User: A glutamate on a helix sits beside hydrophobic strand residues in my target, a DUF6985 domain-containing protein from Bacillota. How does this nanobody meet that site?

Target: MNKQKIKIWGRSFDLPVMIKEYDNNGATDVQKDACSKMGDGSILWDSSKDGVEKYIIKNGLKENGIKEVDNIFKYVMPKSIYIPQTSKRTVGILCDYKFDKEHGLAIVFENEKYKKVGLEDIII

Starting nanobody: EVQLVESGGGVVQPGGSLRLSCVASRIIFGLNFMAWYRQTPGNQRDWLATIIPSDYKRYADSVKGRFTVSRDNAKNTVYLQMNSLRPEDTALYYCRDLVFNYWGQGTLVTVSS

Predicted starting complex, target first:
């Protein structure tokens, strides 16, 4: 399994890349383009921080009386990169998520911009 | 049509081990996102374990350290190795394809003396 080094929220990871294929034709041109354009791009990955922190607060911390995130990695730990077969260049960072171990968390980027965050089913 | 078929269930004494298998009848692209659940009568299915890309694995606290999920893509098979079995592990065990959201029919595990 090929790995991609990324730097996100101040930490470096060497994450496996999973490209979704529906048949034996391999990756589409859009998927290949998503891979080449993502790079090791800390600016791209870091653009997700505010959205992910807001998600964690709304969906996990607010009920426990916590209104801010002091260390995002206490709640969200990047584990792999997923590239679905879609019409747009799409990259997901799949993470462990403290408040839903079953589903995990996906941070979704489209066309090299942060798009959304949610449970992993939003991208698979 | 995708079918998931669990096997390997049976009767085992407390402290024993079983390995469950889940064989997919269709191409393996869904086997990178697979999960195991179990169900007792009158209850919802409980999540046990998930395997995601690159063999990263997540476990429910109730089984962590005792159960191991794995896959063999060449055989279109996902496994659940269950060690140190307890009577409360008695249940119908299901595998689930998270990409296509298919479920197997289940395999029964009974842990009793």
């Amino acid at each position: 399994m090929n790995k991609q080094k990324i730097k996100i929220w101040g930490r470096s990871f060497d994450l496996p890349v999973m490209i979704k294929e529906y048949d034996n034709n391999g990756a589409t041109d859009v998927q290949k383009d998503a891979c080449s354009k993502m790079g090791d791009g800390s600016i791209l990955w870091d653009s997700s921080k505010d959205g992910v922190e807001k998600y964690i607060i709304k969906n996990g911390l607010k009920e426990n009386g916590i209104k801010e995130v002091d260390n995002i990695f206490k709640y969200v730990m990047p584990k792999s990169i997923y590239i679905p077969q879609t019409s747009k260049r799409t990259v997901g960072i799949l993470c462990d998520y403290k408040f839903d171990k079953e589903h995990g968390l996906a941070i979704v980027f489209e066309n090299e911009k942060y798009k959304k965050v949610g449970l992993e089913d939003i991208i698979i | 049509e995708v079918q998931l078929v669990e096997s390997g269930g049976g009767v085992v004494q407390p402290g024993g081990s079983l390995r469950l298998s889940c064989v997919a009848s269709r191409i393996i692209f869904g086997l990178n996102f697979m999960a195991w659940y179990r169900q007792t009568p009158g209850n919802q299915r409980d999540w046990l374990a998930t395997i995601i890309p690159s063999d990263y694995k997540r476990y429910a606290d109730s089984v962590k350290g005792r159960f191991t999920v794995s896959r063999d893509n060449a055989k279109n098979t996902v496994y659940l190795q269950m060690n140190s079995l307890r009577p409360e592990d008695t249940a119908l065990y299901y595998c689930r394809d998270l990409v296509f959201n298919y479920w197997g029919q289940g395999t029964l595990v009974t842990v009793s003396s």

Advisor: That glutamate, target Glu120, forms a salt bridge with binder Arg58, numbering each chain sequentially. All structures and binding effects here are computed, not measured. Binder Phe33 rests on target Tyr82, Leu94 and Ile124, and binder Tyr56 hydrogen-bonds to target Asp96. The binder's framework meets target Lys101 and Glu102.

User: Tell me plainly whether Ile52 to Val with Ser54 to Tyr, both in CDR2, helps or harms binding.

Advisor: It harms predicted binding, so the start remains the working design. Val52 loses isoleucine's faint contact with target Ser80 and Glu120, while Tyr54 lies against target Val17 and Met18 instead of Pro16. Either substitution could be responsible.

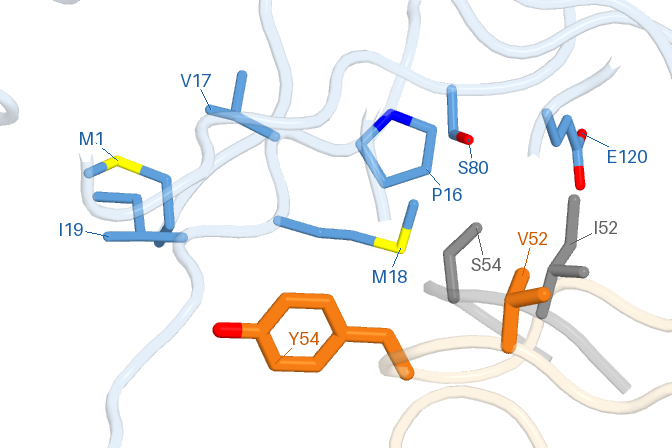
Ser54 to Tyr and Ile52 to Val, with old side chains gray, new ones orange, and target residues including Pro16, Met18 and Glu120 blue. These views use one predicted model apiece and draw its polar contacts as dashes; the text follows the consensus of the predictions, so the two can differ.

User: Does Ser54 to Gly, with Val99 to Pro in CDR3, tend to improve or spoil binding?

Advisor: It tends to improve it in the predictions, and both substitutions are kept. Gly54 only grazes target Pro16, where serine packed, while Pro99 trades a faint contact with target Lys20 for packing on Ile124. Binder Phe33 and Ile52 gain contact with target Glu120 and Leu94 respectively, and binder Pro53 gains a backbone hydrogen bond to target Ser80. The loops may settle closer, though neither substitution can claim the credit.

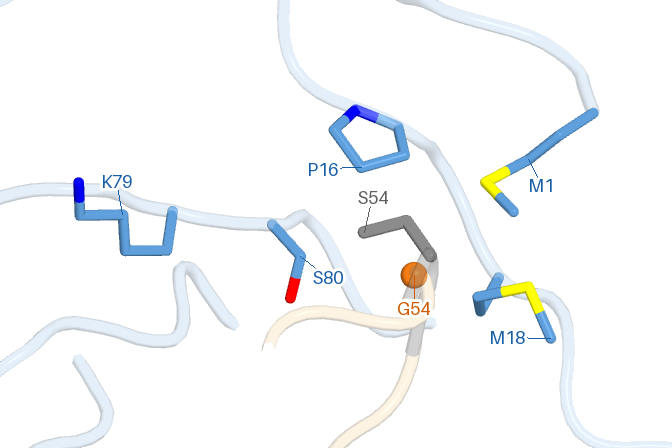
Ser54 to Gly near target Pro16, Met18 and Ser80.

User: Would you expect Phe29 to Ser, in CDR1, to destabilise the complex?

Advisor: No, predicted stability stays about the same, and the working design keeps Phe29. Its ring leans on target Glu21, whereas serine only brushes Lys20 through Tyr22. Binder Thr50 gains a hydrogen bond to the target Glu102 backbone, so the ring either contributes little or is compensated for.

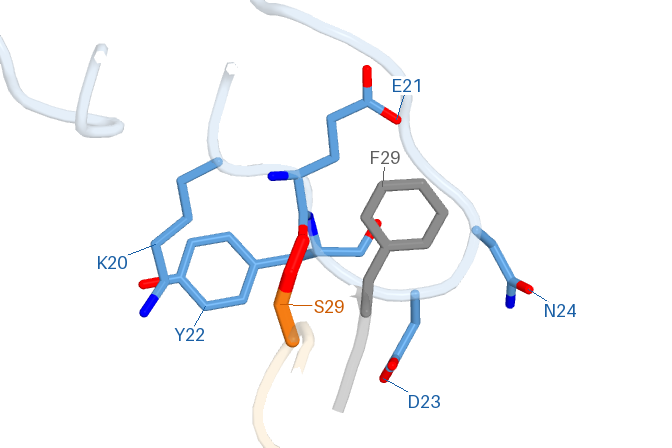
Phe29 to Ser beside target Lys20, Glu21 and Tyr22.

User: True or false: with Phe29 to His and CDR3's Arg96 to Tyr, the candidate binds less well than the working design.

Advisor: True, it is predicted to bind far less well. Beforehand, Phe29 meets target Glu21 and Arg96 skims target Glu102. The candidate cannot be placed reliably, so its contacts offer no explanation.

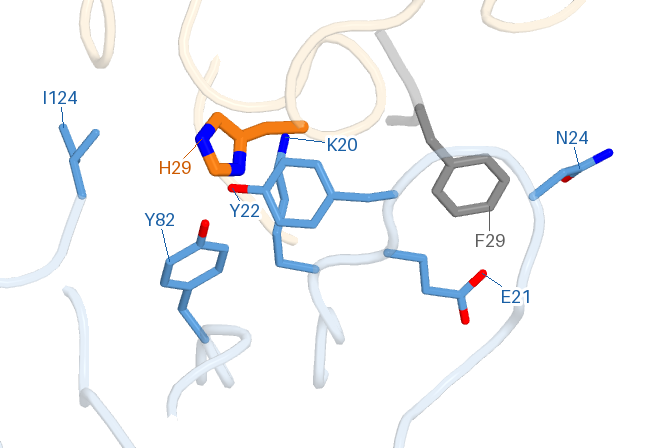
Phe29 to His, laid onto the earlier pose, near target Glu21 and Tyr22.

User: Evaluate Arg58 to Leu in CDR2: better binder, worse binder, or equivalent?

Advisor: A far worse binder, by prediction. Arg58 forms salt bridges with target Asp96 and Glu120 and hydrogen-bonds to the Cys95 backbone. Leucine can do neither, which may be why no dependable pose emerges.

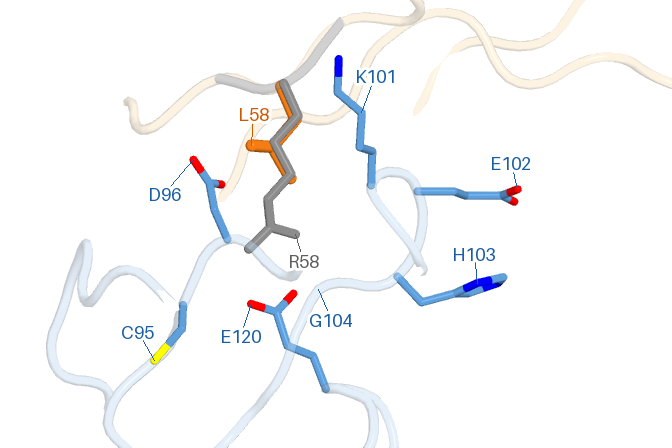
Arg58 to Leu, laid onto the earlier pose, among target Cys95, Asp96 and Glu120.

User: Does Arg58 to Lys impair binding?

Advisor: Yes, predicted binding is severely impaired, and the placement is again uncertain. Lysine keeps the positive charge, so charge alone seems insufficient. This acidic patch probably needs arginine's reach and its broad guanidinium group, which can engage several partners at once.

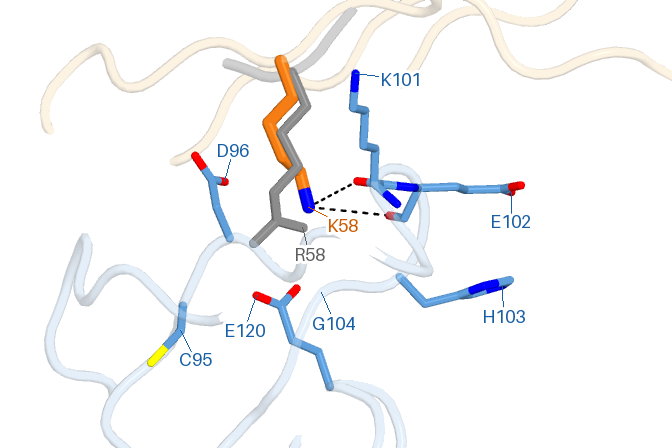
Arg58 to Lys near target Cys95, Asp96 and Glu120.

User: Does Gly54 to Ile with Arg58 to Glu help or harm?

Advisor: It greatly harms modelled binding, leaving no trustworthy pose. Glutamate would bring negative charge toward target Asp96 and Glu120, and isoleucine adds bulk where glycine skirts target Pro16 and Met18. Losing arginine could suffice, so the effect of Ile54 is unknown.

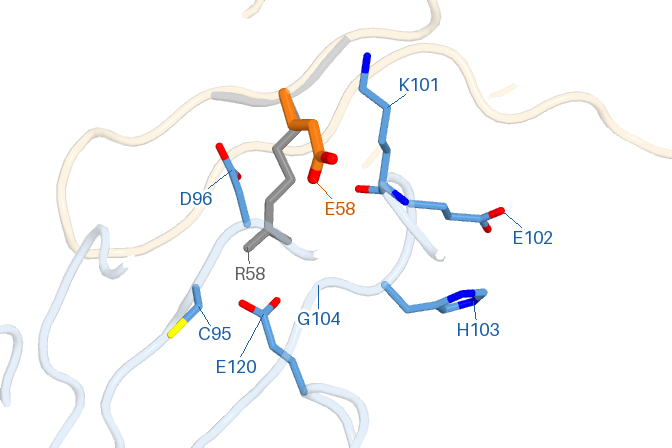
Arg58 to Glu, laid onto the earlier pose, near target Asp96, Glu102 and Glu120.

User: Would CDR1's Asn32 to Met, with Ile52 to Arg, improve or spoil binding?

Advisor: It is predicted to spoil it. Met32 loses asparagine's light contacts with target Met18, Lys20 and Tyr82. Arg52 exchanges packing on target Leu94 for a salt bridge to Glu120, but the pose shifts and binder Pro53 loses its hold on target Ser80 and Tyr82. The new ion pair apparently cannot repay those losses.

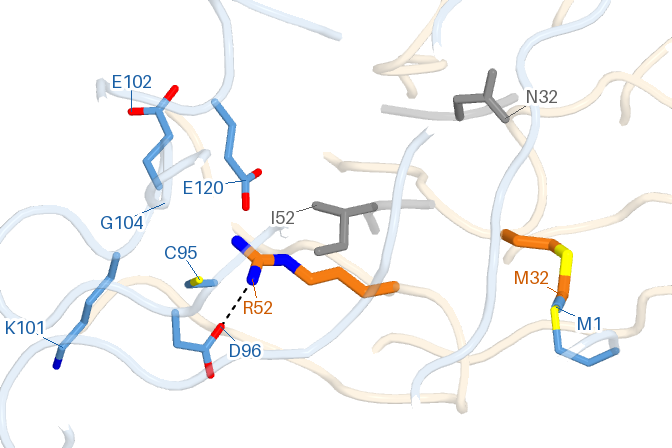
Ile52 to Arg and Asn32 to Met, with target Asp96, Glu102 and Glu120.

User: Would you expect Asp55 to Tyr with Tyr56 to Phe, in CDR2, to destabilise the complex?

Advisor: Yes, the complex is expected to be less stable. Tyr55 gives up a slight touch on target Met1. Phe56 still meets target Lys79 but lacks the hydroxyl that bonded to Asp96, and binder Ile52 leaves target Leu94. The missing hydroxyl is a plausible cause, though it is not isolated.

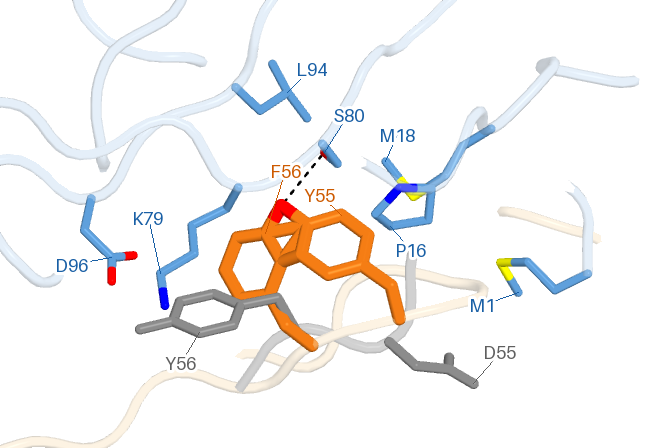
Tyr56 to Phe and Asp55 to Tyr near target Met1, Lys79 and Asp96.

User: True or false: with Phe29 to Ser and CDR2's Pro53 to Met, binding falls below the working design's.

Advisor: False; predicted binding is better, and both substitutions carry forward. Ser29 replaces ring contact at target Glu21 with a backbone hydrogen bond to Lys20. Met53 keeps proline's contacts with target Met18 and Tyr82, but not Leu94 or Ser80. Binder Ile52 now reaches target Met18, and binder Tyr56 reaches target Leu94 and Cys95, although binder Arg58 releases target Cys95 and Asp96. Since Ser29 alone changes little, the gain probably involves Met53, perhaps by letting CDR2 reseat.

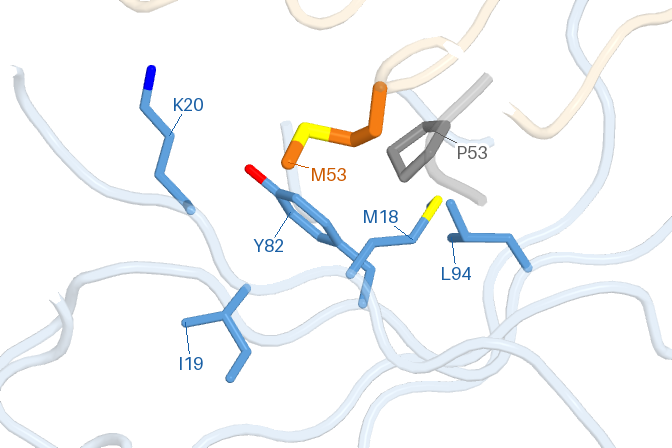
Pro53 to Met beside target Met18, Tyr82 and Leu94.

User: Evaluate Ile52 to His with Arg58 to Ile: better, worse, or equivalent?

Advisor: Far worse in the predictions, with no credible docking arrangement. The candidate removes both the isoleucine on target Met18 and Leu94 and the arginine bonded to target Glu120 and the Lys101 and Glu102 backbone. This fits the other Arg58 replacements and says little about histidine.

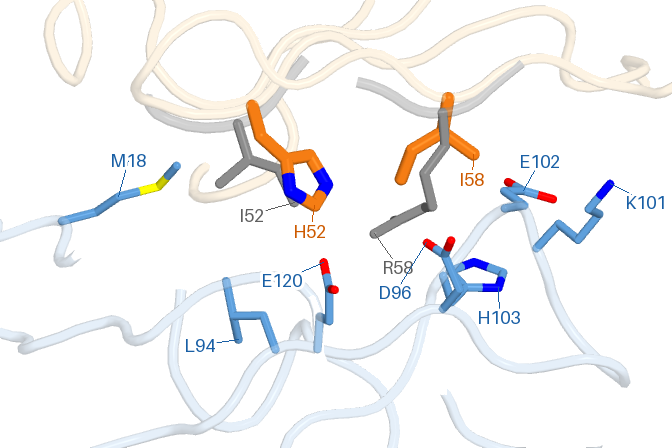
Arg58 to Ile and Ile52 to His among target Met18, Leu94 and Glu120.

User: Does Ile52 to Phe alone impair binding?

Advisor: Yes, computed binding is badly impaired. The ring keeps target Met18 and Leu94 and adds Glu120, but binder Phe33 and Tyr56 lose target Leu94, and binder Ser29 loses its bond to target Lys20. The larger side chain probably crowds its neighbours out of place.

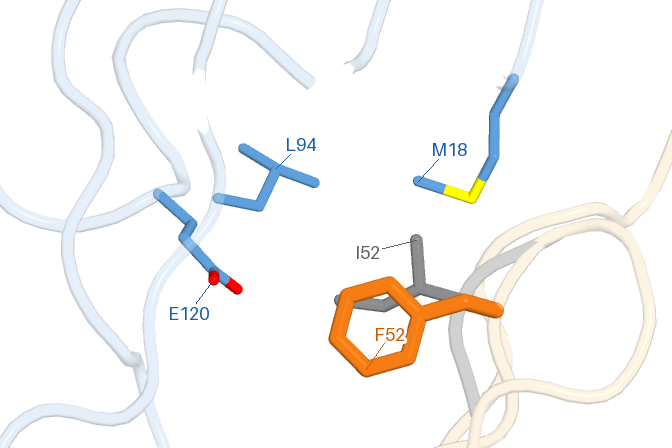
Ile52 to Phe with target Met18, Leu94 and Glu120.

User: Tell me plainly whether Asn32 to Asp helps or harms.

Advisor: It helps predicted binding and joins the working design. Asparagine hardly reaches target Lys20, while aspartate packs against it and forms a salt bridge. Adding complementary charge at nearly the same size seems to outweigh binder Phe33 slipping off target Leu94.

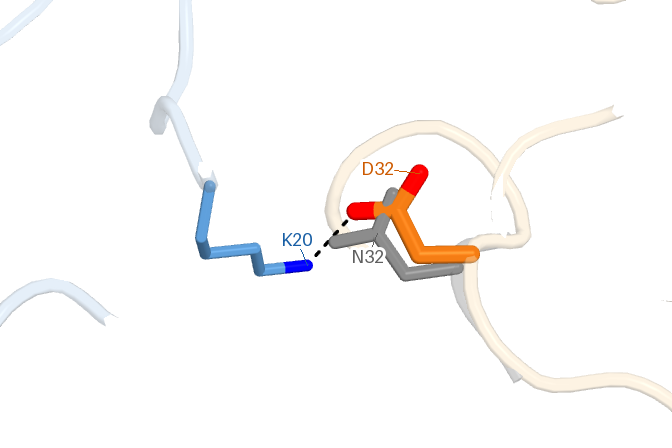
Asn32 to Asp beside target Lys20.

User: Does Pro99 to Ile tend to improve or spoil binding?

Advisor: It seems to do neither in the predictions, so Pro99 stays. Proline by now only grazes target Ile124, and isoleucine only grazes target Lys20, suggesting that this position carries little load.

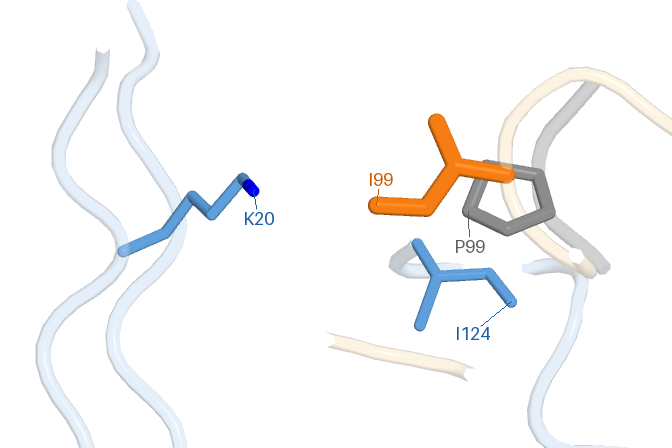
Pro99 to Ile near target Lys20 and Ile124.

User: Would you expect CDR1's Phe33 to Trp, with Met53 to Ala, to destabilise the complex?

Advisor: Yes, strong destabilisation is predicted. Trp33 keeps target Tyr82 and Ile124 and adds Leu94, Glu120 and Ile123. Ala53 still touches target Met18, but binder Ile52 no longer does. The contacts do not readily explain so large a drop, and a wider footprint evidently guarantees nothing.

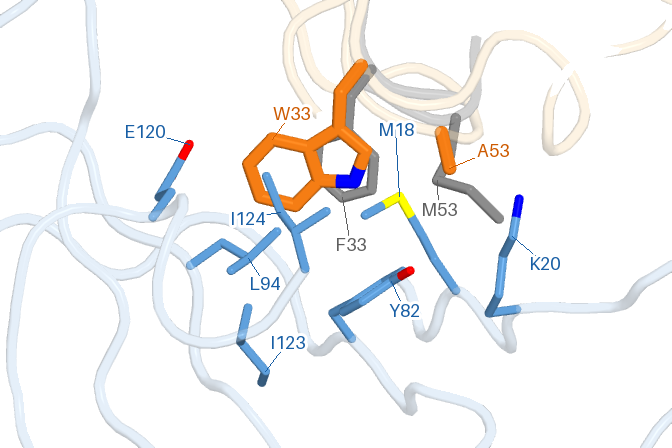
Phe33 to Trp and Met53 to Ala among target Met18, Tyr82, Leu94 and Ile124.

User: True or false: with Tyr56 to Pro and Arg96 to Lys, the candidate binds less well.

Advisor: True, it is modelled to bind far less well. Pro56 touches target Met18 and Lys79 but loses tyrosine's packing on Leu94 and hydrogen bonds to Cys95 and Asp96. Binder Lys96 loses a marginal contact with target Glu102. Tyrosine's loss looks the likelier cause, yet both candidates that replace binder Arg96 fare very poorly.

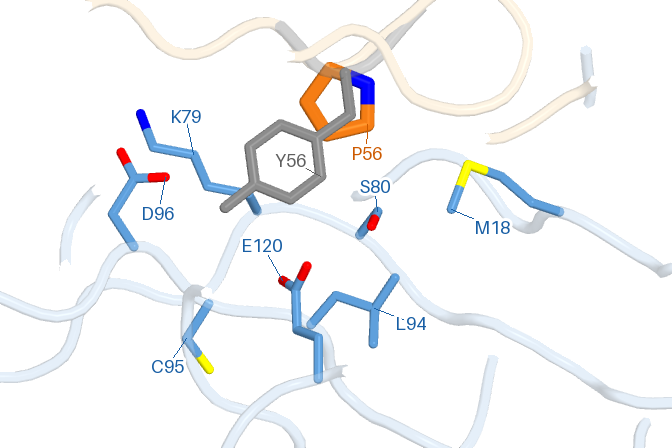
Tyr56 to Pro near target Lys79, Leu94, Cys95 and Asp96.

User: Which design comes out best, and what does this target want?

Advisor: The best carries Phe29 to Ser, Asn32 to Asp, Pro53 to Met, Ser54 to Gly and Val99 to Pro. It is predicted to bind far better than the start, with a confidently modelled interface.

Final nanobody: EVQLVESGGGVVQPGGSLRLSCVASRIISGLDFMAWYRQTPGNQRDWLATIIMGDYKRYADSVKGRFTVSRDNAKNTVYLQMNSLRPEDTALYYCRDLPFNYWGQGTLVTVSS

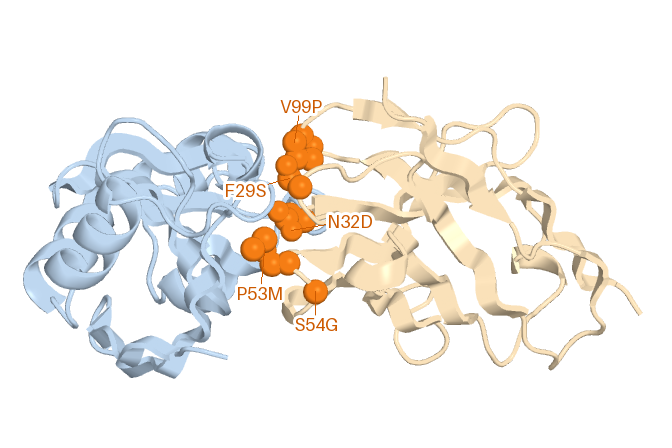
The final complex, with the target pale blue, the binder pale orange and side chains that differ from the start as orange spheres.

Most clearly, the predictions favor arginine at binder position 58, facing target Glu120; even lysine is a poor substitute. They also favor Asp32 opposite target Lys20, and a medium-sized aliphatic Ile52 on target Met18 and Leu94.

With less certainty, because the evidence comes from paired substitutions, they favor Tyr56 bonding to target Asp96, Phe33 on target Tyr82 and Ile124, Met53 on target Met18, and a small Gly54. Binder Tyr37, Trp47 and Asp61 hold the target's Lys101 and Glu102 loop, though no candidate tests them. Binder positions 29 and 99 tolerate some change.

The predictions argue against replacing binder Arg58, putting a bulky ring at position 52, stripping Tyr56 of its hydrogen bonds, or adding contacts at the expense of neighbouring ones.